A nanobody against a bacterial CBS domain-containing protein

Target: MNVKVHELMAASVVTTQPHVTVEHVRGILERNKIGAIPVVDTDGHPVGIVSATDLVADLKAGSPISSVMTEKVYTVPKYEDVSIAARVMRNHKIHRVVVTHEQQVVGILSAFDLLKLVEGHRFVAKNAPTGSKRRGGKRQ

Starting nanobody, numbered sequentially along the chain: QVQLVESGGGLVQAEGSLRLSCLVSGDSFDSNDYGWYRQAPGKQREFVARISWSGRTLYADSVRGRFTISKDNSKKTLYLQMGSLQPEDTAVYYCRLSRDGGYWGQGTQVTVSS

A model of the two together, with the target as the first chain:
């Protein structure tokens, strides 16, 4: 019944450090085909997160990633229920949480990853479409 | 919708002072990271200052000691107090909310005359 965060997150994580340049991080995101990367200190603790969208503006190429990263990092332990991660994402209007184990970054869980939980499931509609008569729709 | 609206820009003499404001609407204010950036004509946008959700600040070397970033949670407003202004500080100043890719204001012009 309860799926754990580590069961859905990517098996490997790419991280960066605060002093690395915007241009270098942009390259990492492109080469690894990922949308965001955690920023860690020398001990592996999360200190920020940066997304590809953060890097779209015409930023000075030599700027350190610390100048554009988000310091408010929401984390969940890897053995936590995915429902808690989903609630954190909804409550804080974010699409990703950093996954930790023993205070180390071990992954990222995205809202896109959560879609795996609903694949192949049948759902009842909360709001029936208007303008067409549909049988079987239910409002929760 | 999140909106950021900068104000307080203008023309000021060298060594003068100016305070920029950024009003944030459409979101809770106090749990976000905010920053100021600037862009001079023909140049890339550069970092000026940031204030994290926890109140930690970071400044570009070029403005450290002259500029102060602050915020007022009750007014949902981010500030940049600029002192000892020089002609090199002339730029459009943008405020930014850092969350899930960031949100930018439209900018306010600051012009420092010699």
């Amino acid at each position: 019944m309860n799926v754990k965060v580590h069961e859905l997150m990517a098996a490997s994580v790419v991280t960066t450090q605060p002093h690395v340049t915007v241009e270098h991080v942009r390259g990492i995101l492109e080469r690894n085909k990922i949308g965001a990367i955690p920023v860690v200190d020398t001990d592996g603790h999360p200190v920020g997160i940066v997304s590809a969208t953060d890097l779209v503006a015409d930023l000075k190429a030599g700027s350190p990633i610390s100048s554009v990263m988000t310091e408010k990092v929401y984390t969940v332990p890897k053995y936590e229920d995915v429902s808690i991660a989903a609630r954190v994402m909804r409550n804080h209007k974010i699409h990703r949480v950093v996954v930790t184990h023993e205070q180390q970054v071990v992954g990222i869980l995205s809202a896109f990853d959560l879609l795996k939980l609903v694949e192949g499931h049948r759902f009842v509609a909360k709001n029936a479409p208007t303008g067409s008569k549909r049988r079987g729709g239910k409002r929760q | 919708q999140v909106q950021l609206v900068e104000s307080g820009g203008g023309l000021v003499q060298a060594e003068g002072s100016l305070r920029l404001s950024c009003l944030v609407s459409g979101d809770s204010f106090d749990s976000n990271d905010y920053g100021w950036y600037r862009q001079a004509p023909g140049k890339q946008r550069e970092f000026v200052a940031r204030i994290s959700w926890s109140g930690r600040t970071l400044y570009a070397d070029s403005v450290r000691g002259r500029f102060t970033i602050s915020k007022d949670n009750s007014k949902k407003t981010l500030y940049l107090q600029m002192g000892s202004l020089q002609p090199e500080d002339t730029a459009v100043y943008y405020c930014r909310l850092s969350r899930d890719g960031g949100y930018w204001g439209q900018g306010t012009q600051v012009t420092v005359s010699s």

All structures and changes in binding described here are predictions, not measurements.

1. With the replacements R50K and L58F in CDR2 and R99Y in CDR3, is the nanobody predicted to hold onto the target as well as before? Result: No, it holds on less well than its parent, the best design so far. Binder R50 hydrogen-bonds to the backbone of target S66 and lies against E71, whereas K50 bonds to the backbone of M69. F58 settles against target S67, and Y99 spreads beyond target I94 to I49, T70, K72 and Y74. However, the pose shifts, and binder framework residues Y37 and Q44 lose hydrogen bonds to target S67 and D58, which may outweigh the added packing.

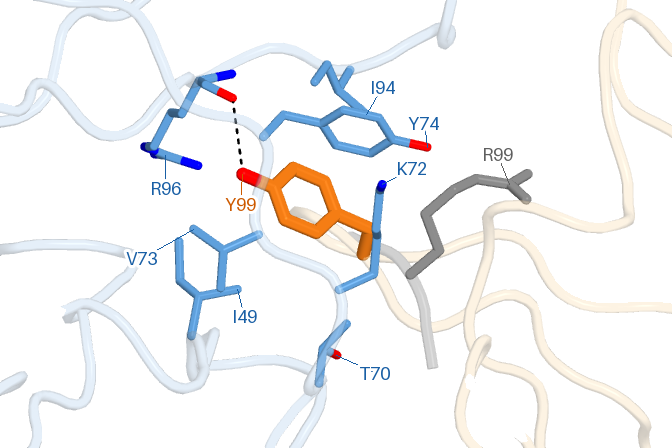
R99Y near target T70, K72, Y74 and I94, with the old side chain gray, the new one orange and target residues blue. Throughout, dashed lines are the polar contacts of just the one model drawn; the discussion ignores those that don't recur across predictions.

2. Do S31D and D33R in CDR1, with S52A in CDR2, render the binder less effective in the prediction? Result: Yes, far less effective, with no reliable pose. In the parent, D33 hydrogen-bonds to the backbone of target E71 and K72, S52 rests against E71, and S31 only grazes the target. Arginine cannot accept hydrogen bonds as aspartate does, making D33R a plausible culprit, though it is not tested alone.

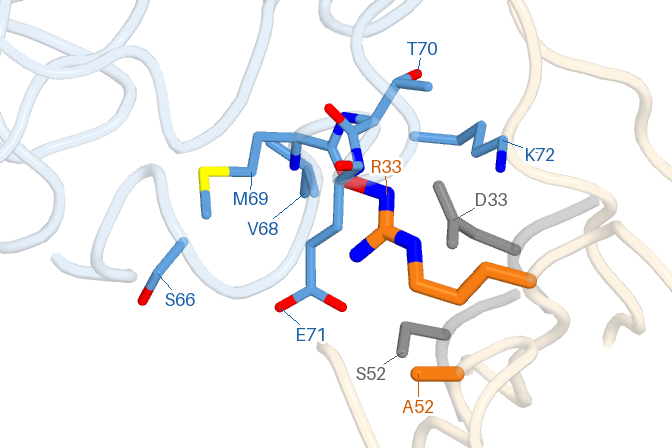
D33R and S52A near target T70, E71 and K72.

3. Are R50N in CDR2 and G101L and G102D in CDR3 predicted to harm or help the complex? Result: They are very harmful, leaving no trustworthy pose. Asparagine may be too short to reach target S66 and E71 as R50 does. Both binder glycines lie by target D54, with G101 bonding to it through the backbone, so leucine could crowd this spot and aspartate could repel D54.

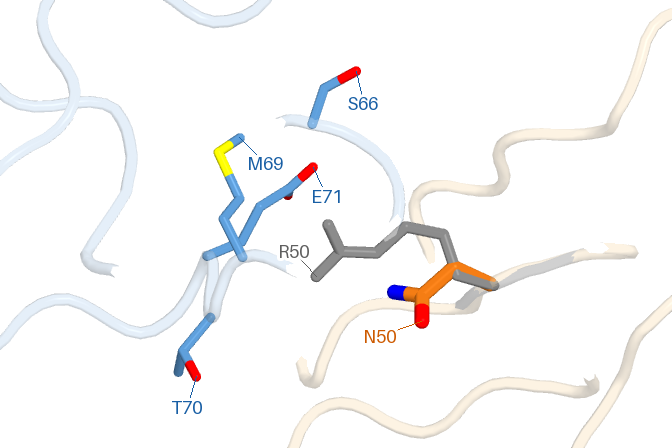
R50N laid onto the parent's pose, near target S66 and E71.

4. Is D33Y in CDR1 with D100R in CDR3 a predicted upgrade? Result: No, a severe downgrade, and the binder cannot be placed with confidence. In the parent, D33 bonds to the target backbone, while D100 hydrogen-bonds to target H95 and forms a salt bridge with target R96. Arginine at 100 would put like charges together, but either replacement could be responsible.

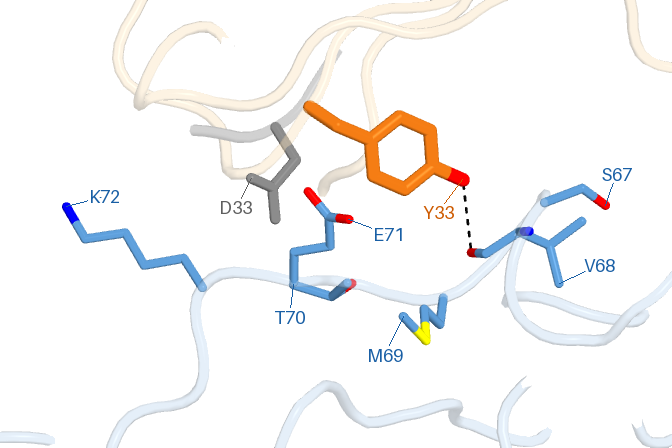
D33Y near target T70, E71 and K72.

5. Is the W53Y variant expected to hold onto the target as well as before? Result: Yes, about as well, and the parent is retained. In CDR2, W53 rests against target K72, and Y53 against both E71 and K72. Either aromatic ring seems able to cover these long side chains.

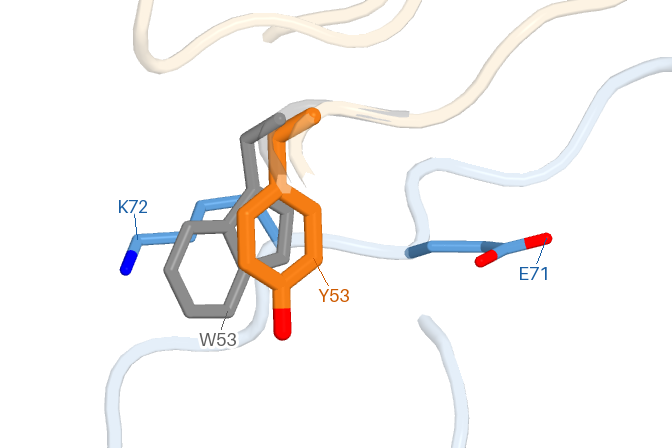
W53Y beside target E71 and K72.

6. Do S98Q and R99F, both in CDR3, render the binder less effective in the prediction? Result: Yes, less effective. S98 sits against target T70, while Q98 makes hydrogen bonds involving M69 and T70. F99 keeps the contact R99 has with target I94 and adds K93. These contacts do not explain the decline.

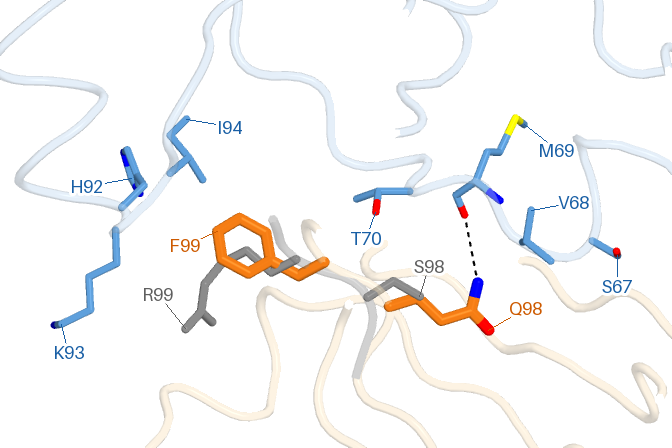
S98Q and R99F near target M69, T70, K93 and I94.

7. Is N32R in CDR1 predicted to be harmful or helpful to the complex? Result: Helpful, and the variant becomes the parent. N32 has no steady contact, but R32 hydrogen-bonds to the backbone of target H92, probably because arginine offers a donor with much longer reach. CDR3 also adjusts: binder G102 takes over from G101 in bonding to target D54, and R99 leaves target I94 and engages K93.

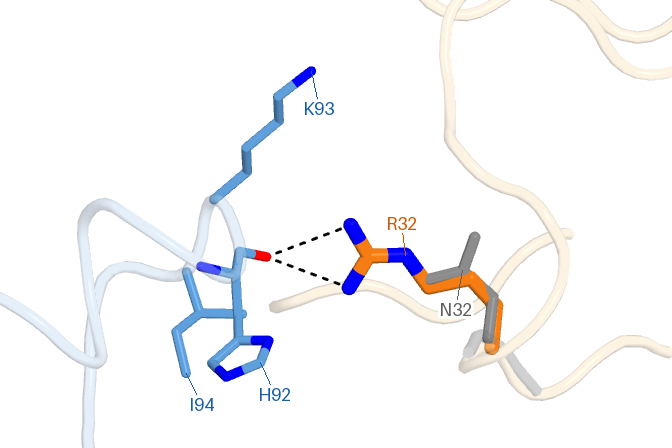
N32R near target H92, K93 and I94.

8. Is S28T in CDR1 with R99F in CDR3 a predicted upgrade? Result: No, a downgrade. Neither side chain at binder position 28 has a steady contact. F99 still lies against target K93 but cannot make the hydrogen bond R99 offers to its backbone. Binder G102 also loses its bond to target D54, and Y37 its packing against V68. These losses may outweigh a new backbone bond from binder S98 to target T70.

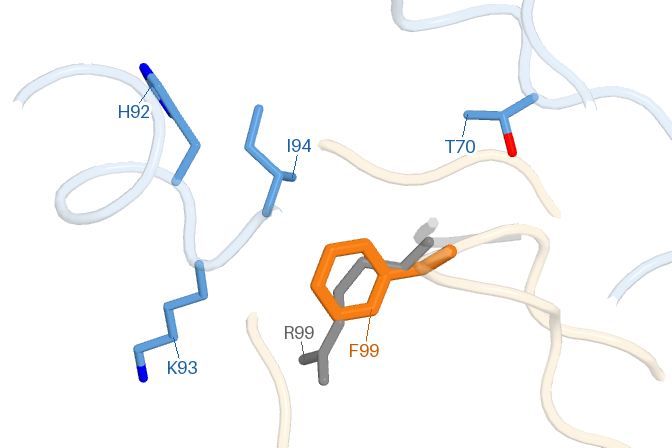
R99F near target H92, K93 and I94.

9. With R99F and G102S in CDR3, is the binder predicted to hold on as well as before? Result: Yes, and even better, so both replacements carry forward. F99 again keeps only the packing against target K93. S102 preserves glycine's backbone bond to target D54 and adds another through its hydroxyl, although binder D100 loses its salt bridge with target R96. Since R99F appears in two poorer variants, the serine is the likelier source of the gain, but it is not isolated.

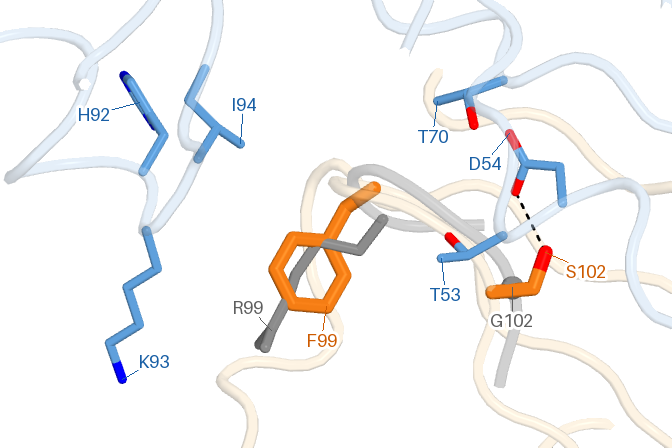
R99F and G102S near target D54, K93 and I94.

10. Do R32D in CDR1 and R96D and F99H in CDR3 render the binder less effective in the prediction? Result: Yes, drastically so, with no dependable pose. In the parent, R32 bonds to target H92 and F99 rests on K93. Binder R96 forms a salt bridge with target D54 and bonds to the backbone of V68. The two aspartates remove hydrogen-bond donors, and D96 would face a like charge, which could explain the loss.

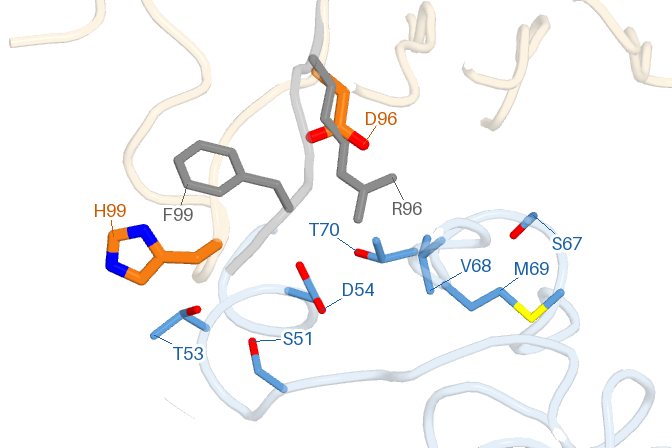
R96D and F99H laid onto the parent's pose, near target D54, V68 and T70.

11. Are W53Y in CDR2 and S98Q in CDR3 predicted to harm or help the complex? Result: They harm it greatly. Y53 covers target E71 and K72 just as W53 does. In this parent S98 hydrogen-bonds to target T70, whereas Q98 only presses against it. W53Y alone is neutral in an earlier parent, so suspicion falls on glutamine, though one lost bond hardly explains so large a drop.

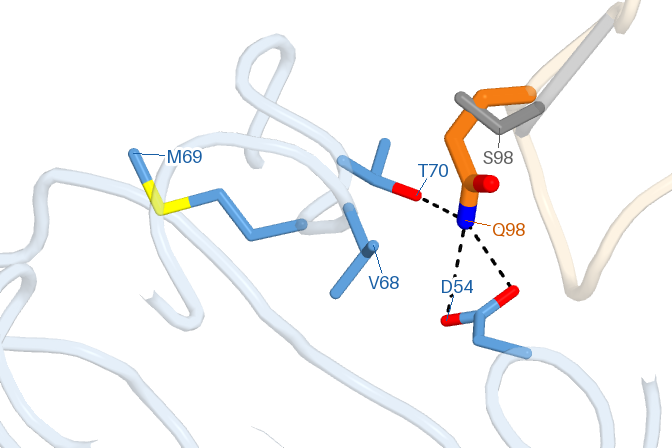
S98Q near target M69 and T70.

12. Is S31T in CDR1 with F99L and G101P in CDR3 a predicted upgrade? Result: No, a downgrade. T31, like serine, only brushes target K72 and Y74. L99 loses the ring's packing against target K93, and P101, like glycine, makes little contact. Binder D100 gives up target I94 and H95 for S51, perhaps because proline constrains the neighboring backbone.

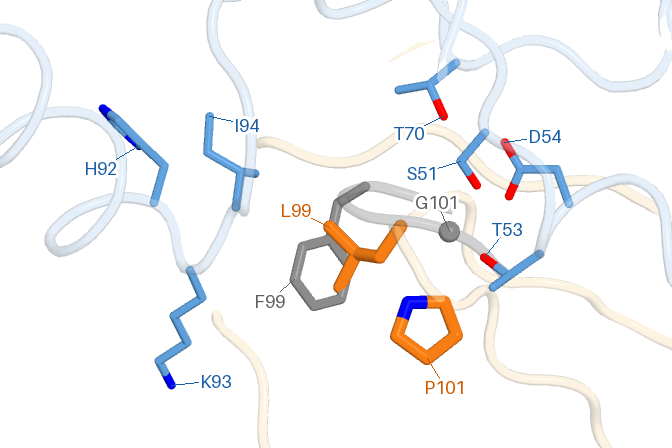
F99L and G101P near target S51, T53, D54 and K93.

13. Is the D30S variant expected to hold onto the target as well as before? Result: Yes, about as well, and the parent stays. Neither side chain at this CDR1 position makes steady contact, which probably explains the tolerance. Elsewhere, binder S52 gains a hydrogen bond to target E71 while R50 loses its packing there.

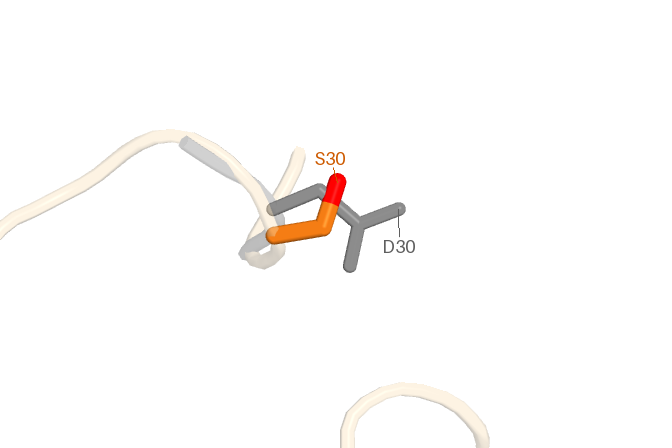
D30S, with no target residue close enough to be drawn.

14. Do S31D and Y34V in CDR1, with L58K in CDR2, render the binder less effective in the prediction? Result: No, more effective, and all three carry forward. D31 skims target K72 and Y74 as serine does, and now also H92. Position 34 has no steady contact before or after, and K58 just reaches target S66, where leucine has none. Aspartate near target K72 might be electrostatically favorable, but these faint contacts do not explain the gain.

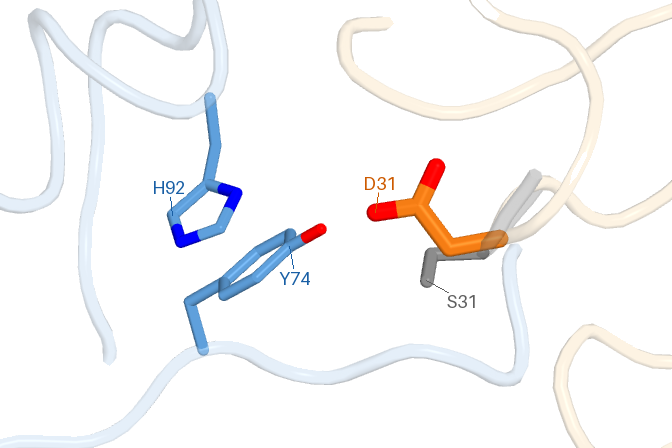
S31D near target Y74 and H92.

15. Are R50N in CDR2 and S98D and F99W in CDR3 predicted to harm or help the complex? Result: They are very harmful, and no credible pose emerges. The parent's R50 bonds to target S66 and forms a salt bridge with E71, S98 bonds to T70, and F99 lies against K93. Asparagine cannot supply that salt bridge, while a new charge at 98 or a larger ring at 99 may also fit poorly.

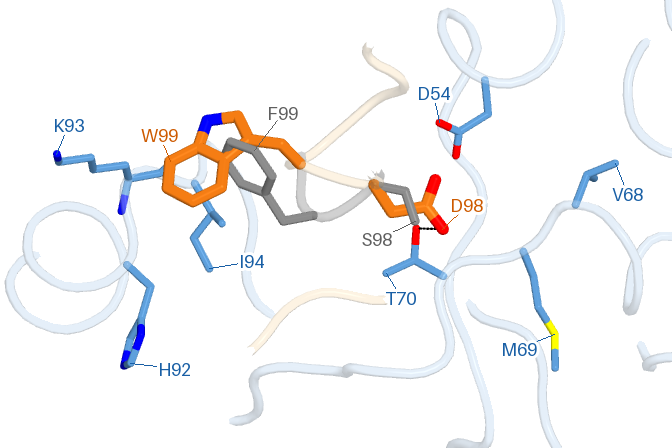
S98D and F99W near target T70, K93 and I94.

The best design comes from trial 14 and carries S31D, N32R, Y34V, L58K, R99F and G102S. It is predicted to bind far better than the start, with a confidently modelled interface.

Final sequence: QVQLVESGGGLVQAEGSLRLSCLVSGDSFDDRDVGWYRQAPGKQREFVARISWSGRTKYADSVRGRFTISKDNSKKTLYLQMGSLQPEDTAVYYCRLSFDGSYWGQGTQVTVSS

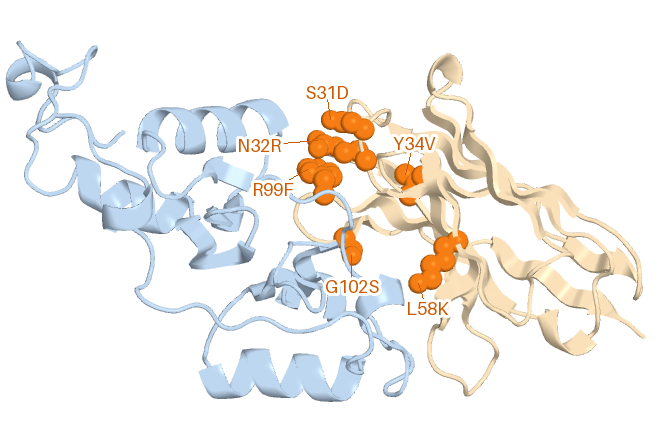
The whole final complex, with the target pale blue, the binder pale orange and side chains that differ from the start as orange spheres.

The predictions favor a binder that bonds extensively to the target's backbone and complements its acidic residues. Binder R96 and a small hydroxyl at 102 serve target D54, while R50 pairs with E71. A long donor at 32 reaches the backbone of target H92, the only gain traced to a single replacement. Binder D33 bonds to the backbone of target E71 and K72, S98 to T70, and D100 to H95. An aromatic ring at 53 covers target E71 and K72, and F99 rests on K93, though phenylalanine is not shown to beat arginine.

The binder's framework, never varied here, supplies the rest: Q44 and R45 bond along target D58 to A61, Y37 and F47 meet S67, and W104 lies against A57. Binder position 30 appears tolerant. The predictions disfavor variants that reverse the charge at 32, 33, 96 or 100, shorten R50, enlarge S98 or replace G101, although each of these changes is seen only in combination with others.